Student: The target is small ribosomal subunit protein bS6 from Gammaproteobacteria: MRHYEIVFMVHPDQSEQVPGMIERYTGILTQDGGTIHRLEDWGRRQLAYPINKLHKAHYVLVNVEATAEAVEELETAFRFNDVVLRNLVMRTKDAVTEQSPMAKEERREKRDEKPFEKPAEKPVAAVEETAAPAPVEEGDK

The starting minibinder is: SYELRRLRRALAYIMEHMRLSARQRSDAESLLFYIFVVARPGASRANRAKAVREGKRAIHRIRNQ

The two are predicted to dock like this:
Amino acid sequence: MRHYEIVFMVHPDQSEQVPGMIERYTGILTQDGGTIHRLEDWGRRQLAYPINKLHKAHYVLVNVEATAEAVEELETAFRFNDVVLRNLVMRTKDAVTEQSPMAKEERREKRDEKPFEKPAEKPVAAVEETAAPAPVEEGDK
Amino acid sequence: SYELRRLRRALAYIMEHMRLSARQRSDAESLLFYIFVVARPGASRANRAKAVREGKRAIHRIRNQ
Repeated sequence: MRHYEIVFMVHPDQSEQVPGMIERYTGILTQDGGTIHRLEDWGRRQLAYPINKLHKAHYVLVNVEATAEAVEELETAFRFNDVVLRNLVMRTKDAVTEQSPMAKEERREKRDEKPFEKPAEKPVAAVEETAAPAPVEEGDK
Repeated sequence: SYELRRLRRALAYIMEHMRLSARQRSDAESLLFYIFVVARPGASRANRAKAVREGKRAIHRIRNQ
């Protein structure tokens, strides 16, 4: 068995199918004794450019230890499923179990700001220059 | 990081200045996906390198039509 990291992209109109896809695909990966080490459903994310009227896509991350045969079966399943728009399967050296930074975006600030702004970049410079304010105004209820 | 900027600029140019055939549009969709893979926090160096390589191939296919 070998370690893999898999990212796949699902048509946003089919987000309701993603839980069933995850169950089917993890079933393929585990049927020969494979182990899912990390599974993150990243939900629908804004595309930097709309293509074919798509403004969003649904992304899923999987880290798995599986047989090459199981991964080949999964890649075949991706190919036959029109709803999976793209995928990338990569071998990794070790199990990856830690939550990714993408999953940590559950903090609320993400829904206010950055993702749709533009790819003019900038957030790359992880150095903040003393912009200190904390814009927190809780509406109580 | 500079590879990500180059991929993003290429996609921006392609989407803003080219009329794409169906095949070129499919390659642009692939490029967009590879940019996402490169940009995601926590991507391993190997995964980023593979995605950069695939993104460059997609750009080449689009531009040499």

Tutor: Every structure and binding outcome discussed here is computed, not measured.

Student: What does E16I+L32V+F36Y do to the binder?

Tutor: Computed binding goes down, so the start remains the running best. Originally, binder L32 rests against target L47 and I51, binder F36 against target W42, Y59 and M102, and binder E16 grazes target Y49. Valine shortens one contact residue and tyrosine adds a hydroxyl to another, but the mutant cannot be placed reliably, leaving the cause open.

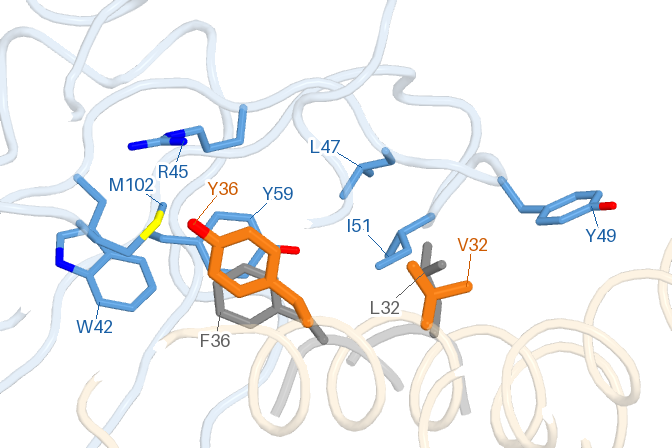
F36Y and L32V near target W42, L47, I51 and Y59, with old side chains gray, new ones orange and target residues blue. Each close-up shows one of several predicted models, with close polar atoms joined by dashes; only those that persist from model to model count as bonds in the text.

Student: What about F33T+R40S?

Tutor: It is a far poorer predicted binder, with no dependable pose. Binder F33, on helix 2, lies across target V7, M9, Y59, R86, N87 and L88, a strand surface that threonine is probably too small to cover. Serine also removes the salt bridge from binder loop residue R40 to target E5.

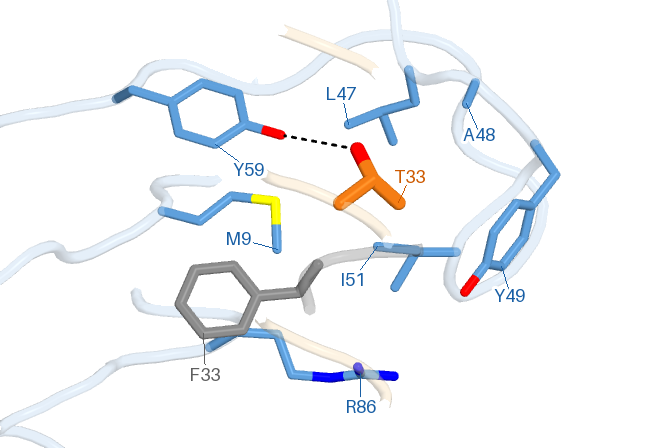
F33T beside target M9, Y59 and R86.

Student: And F36M+N47F?

Tutor: This mutant comes out far ahead in the prediction and becomes the running best. On helix 3, binder N47 hydrogen-bonds to target E5 and touches M90; phenylalanine spreads over target E5, I6, V7, L88 and M90, plausibly burying more nonpolar surface. Binder M36 keeps target Y59 but trades W42 and M102 for R45. The binder shifts, losing its R40 salt bridge to target E5, while its G42 and S44 gain backbone hydrogen bonds to target R38 and E5. Both substitutions carry forward, and neither can be credited alone.

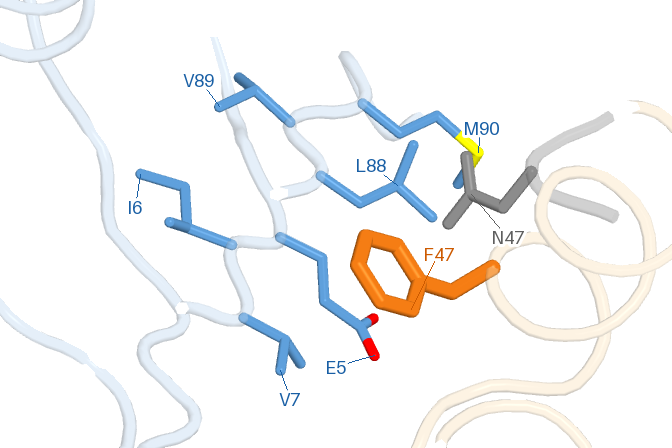
N47F among target E5, I6, V7, L88 and M90.

Student: How does R48Q+E54V fare on that background?

Tutor: Computed binding falls steeply, and the pose is uncertain. Both sit on helix 3, where binder R48 has no persistent target contact and E54 only brushes target L88, so the contacts do not explain it.

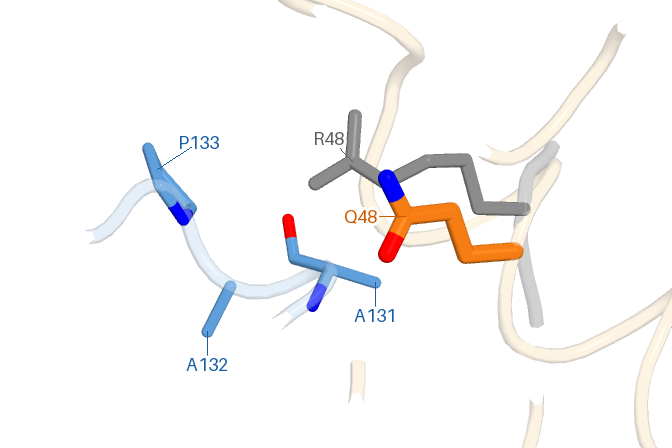
R48Q overlaid on the earlier pose, near target A131, A132 and P133.

Student: What happens with L32D+M36F?

Tutor: It is computed to be unfavorable. Binder D32 keeps target L47 and I51 and hydrogen-bonds to the backbone of target A48 and Y49, while binder F36 regains target W42 and M102. However, the pose moves and binder G42 and S44 lose their hydrogen bonds. That loss, or the cost of partly burying a charge, may outweigh the gains.

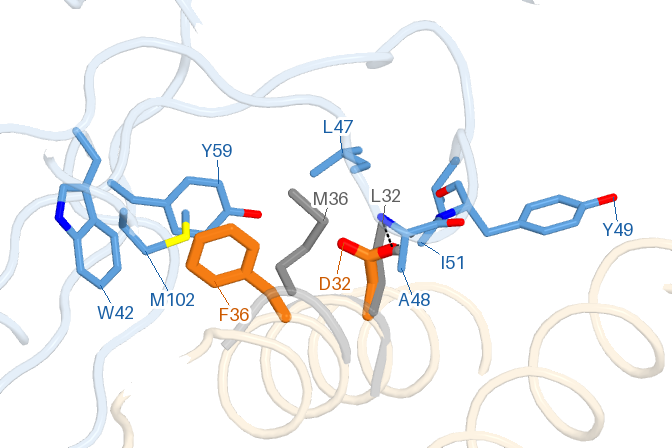
L32D and M36F with target W42, L47, A48, Y49 and Y59.

Student: And L32I+P41Y?

Tutor: That pair lands far behind in the prediction. Binder I32 touches target Y49 instead of L47 and I51. In the binder's loop, P41 has a backbone hydrogen bond to target S100 and contacts M102, whereas tyrosine meets target W42. Different branching at 32 or the loss of proline's rigidity could underlie the shifted pose.

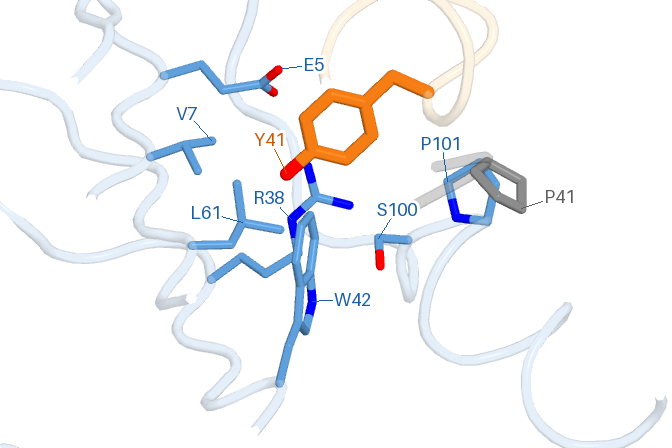
P41Y near target W42, S100 and P101.

Student: What does R25A+E29D give?

Tutor: A poorer predicted binder. Binder R25 only skims target N52, so alanine gives up little contact. Binder D29 still touches target I51 but lacks glutamate's salt bridge to target R86, and the pose changes. Shorter reach from helix 2 may be the problem, since the charge at 29 is unchanged.

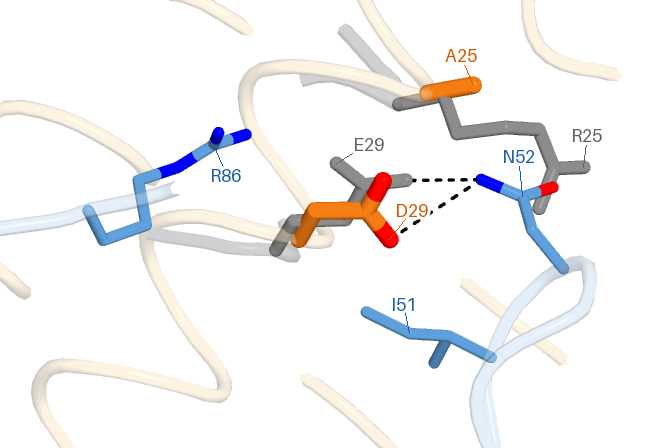
E29D and R25A beside target I51, N52 and R86.

Student: How about S44M+A46L?

Tutor: It is computed to be strongly unfavorable, without a trustworthy placement. Binder S44 hydrogen-bonds to target E5 through both backbone and side chain, and binder A46 sits against target M90. Methionine lacks serine's hydroxyl, and both replacements may crowd the junction of the loop and helix 3.

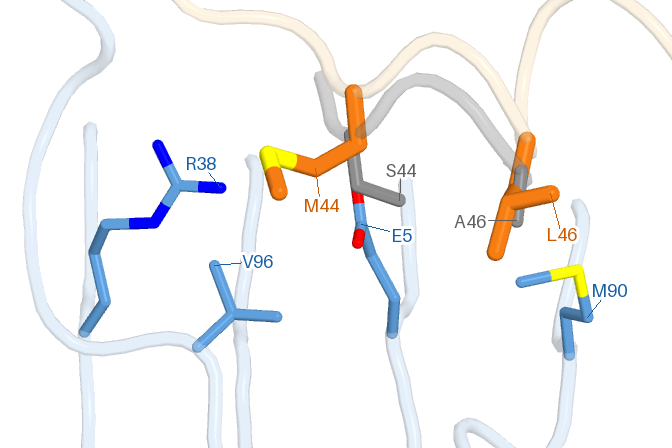
S44M and A46L overlaid on the earlier pose, near target E5 and M90.

Student: And S1F+F47W?

Tutor: Computed binding drops sharply. Binder position 1 makes no lasting contact either way. Of the target residues under binder F47, tryptophan retains only M90, and the displaced binder also loses the contact between its L11 and target Y49. Perhaps the larger ring does not fit against these strands.

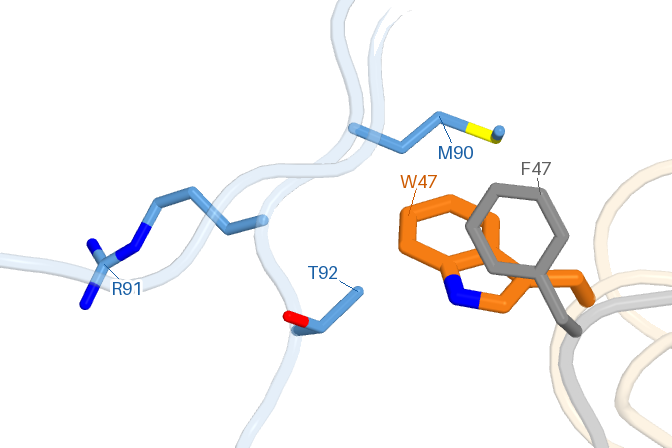
F47W with the old binder overlaid on the new pose, near target M90, R91 and T92.

Student: What about R25K+F47D+A51L?

Tutor: This is a much poorer predicted binder, and its position is unresolved. Binder R25 and A51 only graze target N52 and L88, respectively. The likeliest culprit is F47D, which offers a negative charge to a largely nonpolar patch beside target E5.

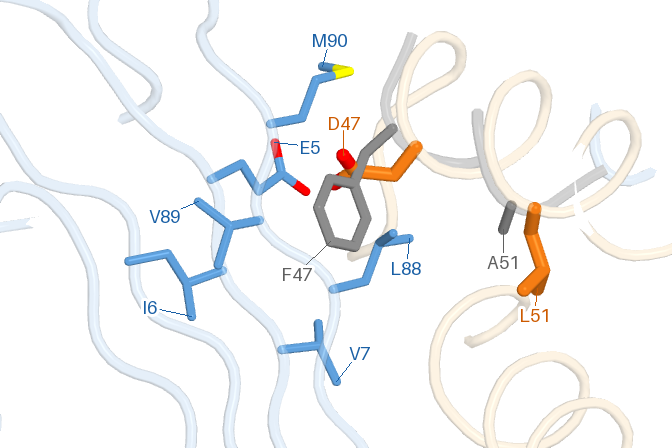
F47D and A51L overlaid on the earlier pose, near target E5, V7, L88 and M90.

Student: How does Y2K+A43F+K50T compare?

Tutor: It comes out far behind in the prediction. Binder F43 reaches target V7 and L61, which alanine does not, but the pose shifts and binder E16 loses its hydrogen bond to target Y49. Shortening binder K50 to threonine keeps target M90 and loses L88. Binder position 2 stays off the interface. The added loop bulk may displace other contacts.

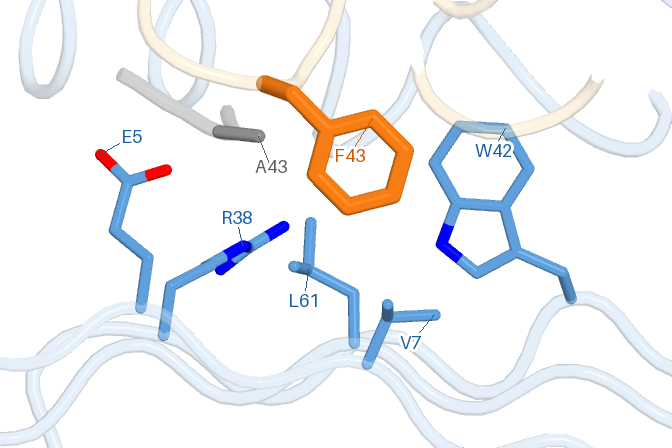
A43F among target V7, W42 and L61.

Student: And G42K+F47Y?

Tutor: Computed binding goes down a long way, with no reliable pose. Binder G42 makes a backbone hydrogen bond to target R38, possibly using a loop shape that lysine adopts less easily. Tyrosine adds a hydroxyl that may be costly to bury near target V7 and L88. Either could be responsible.

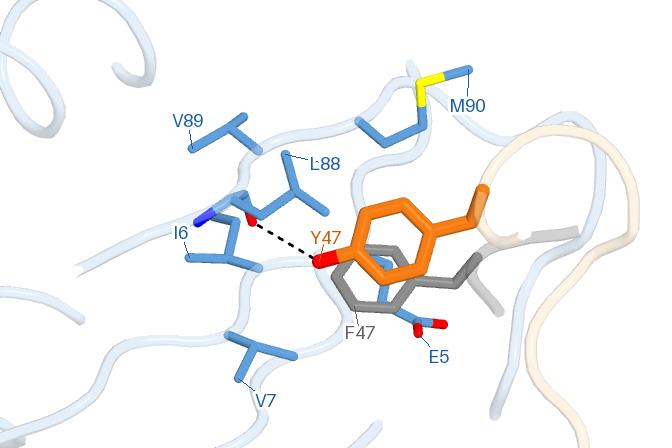
F47Y beside target E5, V7, L88 and M90.

Student: What follows from E29D+L32A+R48L?

Tutor: A far poorer predicted binder. In a shifted pose, binder D29 exchanges the salt bridge to target R86 for a hydrogen bond to the backbone of target N52. Binder A32 keeps target I51 but loses L47, suggesting that alanine underfills this hydrophobic spot. Binder position 48 still has no stable partner.

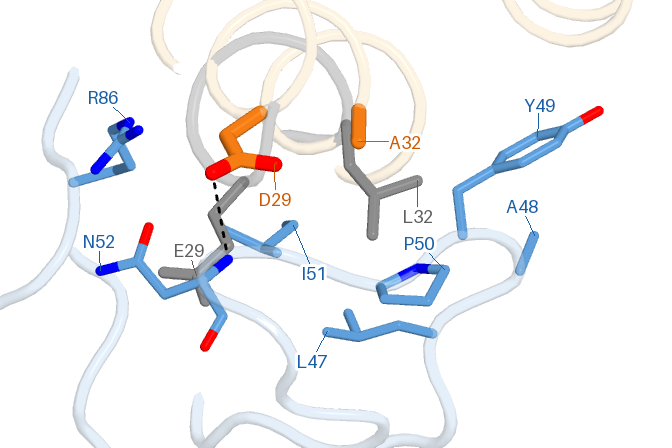
E29D and L32A near target L47, I51, N52 and R86.

Student: And L11P+F33I+R40Q?

Tutor: The combination is computed to be very unfavorable and cannot be positioned with confidence. Proline may distort helix 1 where binder L11 meets target Y49. Isoleucine lacks the broad ring of binder F33, and glutamine cannot keep the salt bridge that binder R40 now makes with target E106.

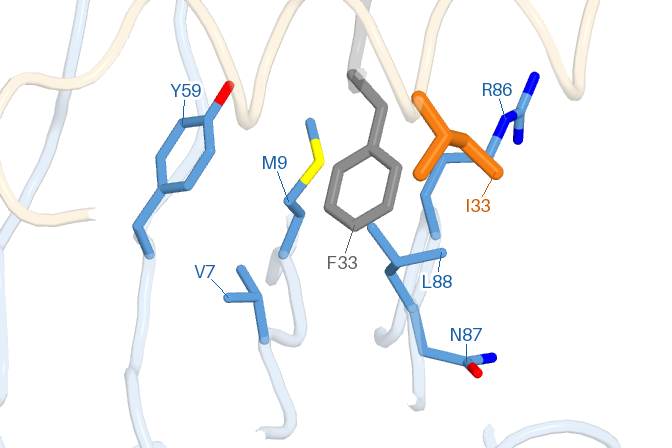
F33I among target V7, M9, Y59 and L88.

Student: What about S1Y+Y34M?

Tutor: It trails far behind in the prediction, with no settled pose. Binder S1 has no regular target contact and Y34 only lightly touches target L88, so the contacts offer little explanation.

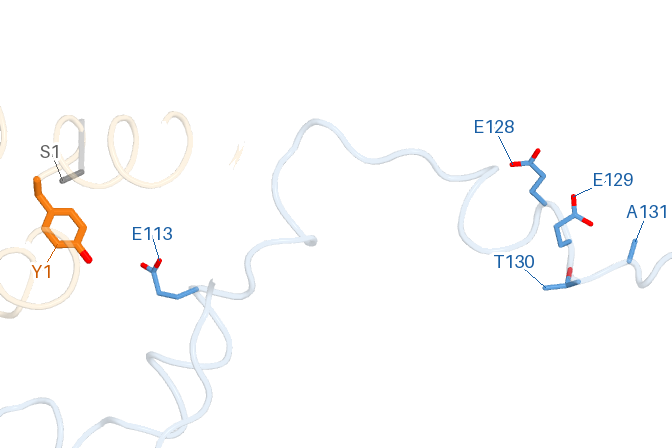
S1Y near target E113, E128 and E129.

Student: How does F33L+A51Y do?

Tutor: Computed binding is much lower, and the placement is doubtful. Leucine is hydrophobic but probably covers less of the target's strands than binder F33. Tyrosine may also be too bulky where binder A51 just reaches target L88.

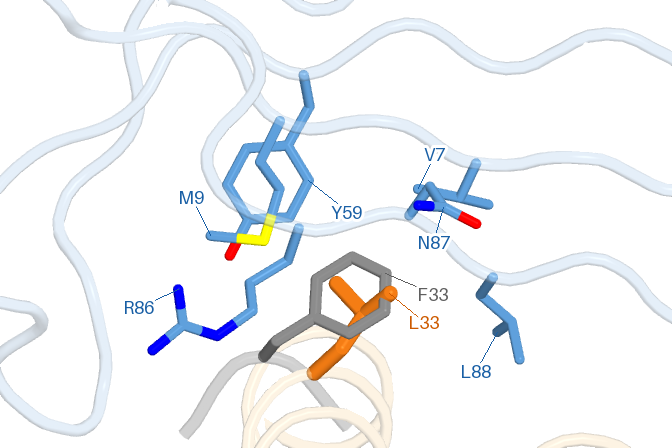
F33L beside target V7, M9, Y59 and L88.

Student: And R8K+E29L+V37I?

Tutor: Computed binding goes up, making this the running best. Binder L29 gives up the salt bridge but nestles against target M9, I51 and R86, suggesting that nonpolar packing can replace the charge pairing. Binder I37 keeps valine's contact with target V7 and adds L88. Binder position 8 remains away from the interface. All three substitutions are kept, with their separate effects unknown.

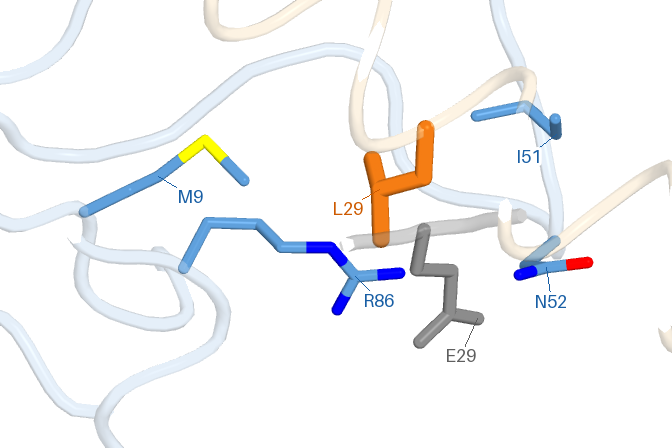
E29L among target M9, I51 and R86.

Student: Which design is best overall?

Tutor: The start with R8K+E29L+F36M+V37I+N47F, a far better predicted binder with a confidently modelled interface: SYELRRLKRALAYIMEHMRLSARQRSDALSLLFYIMIVARPGASRAFRAKAVREGKRAIHRIRNQ

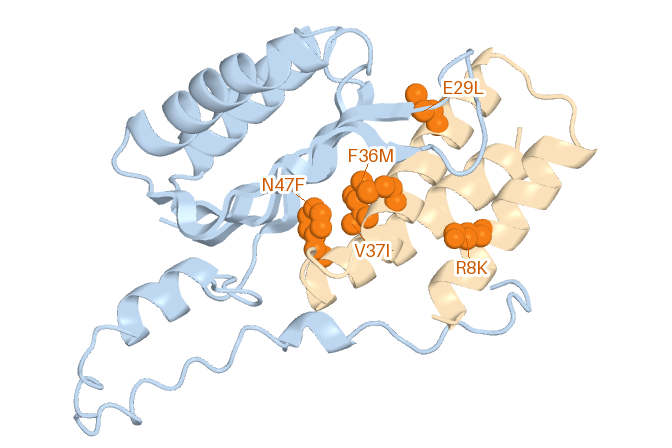
The final complex, with the target pale blue, the binder pale orange and side chains differing from the start as orange spheres.

Student: So what does this target want from a binder?

Tutor: The predictions favor hydrophobic coverage of its strands, with phenylalanine at binder 33 over target V7, M9 and Y59, and another at binder 47 over target V7, L88 and M90. Along helix 2, they favor leucines at 29 and 32 beside target I51, methionine at 36 and isoleucine at 37. Around that core, binder L11, M15 and E16 meet target Y49, binder S26 and S30 hydrogen-bond to target R86, and the binder's small G42 and S44 bond to target R38 and E5.

They disfavor mutants that replace either phenylalanine, even with a similar residue, shorten binder 29 or 32, or add bulk to the binder's loop at 41 to 44. Because every mutant combines substitutions, each of these preferences is an inference.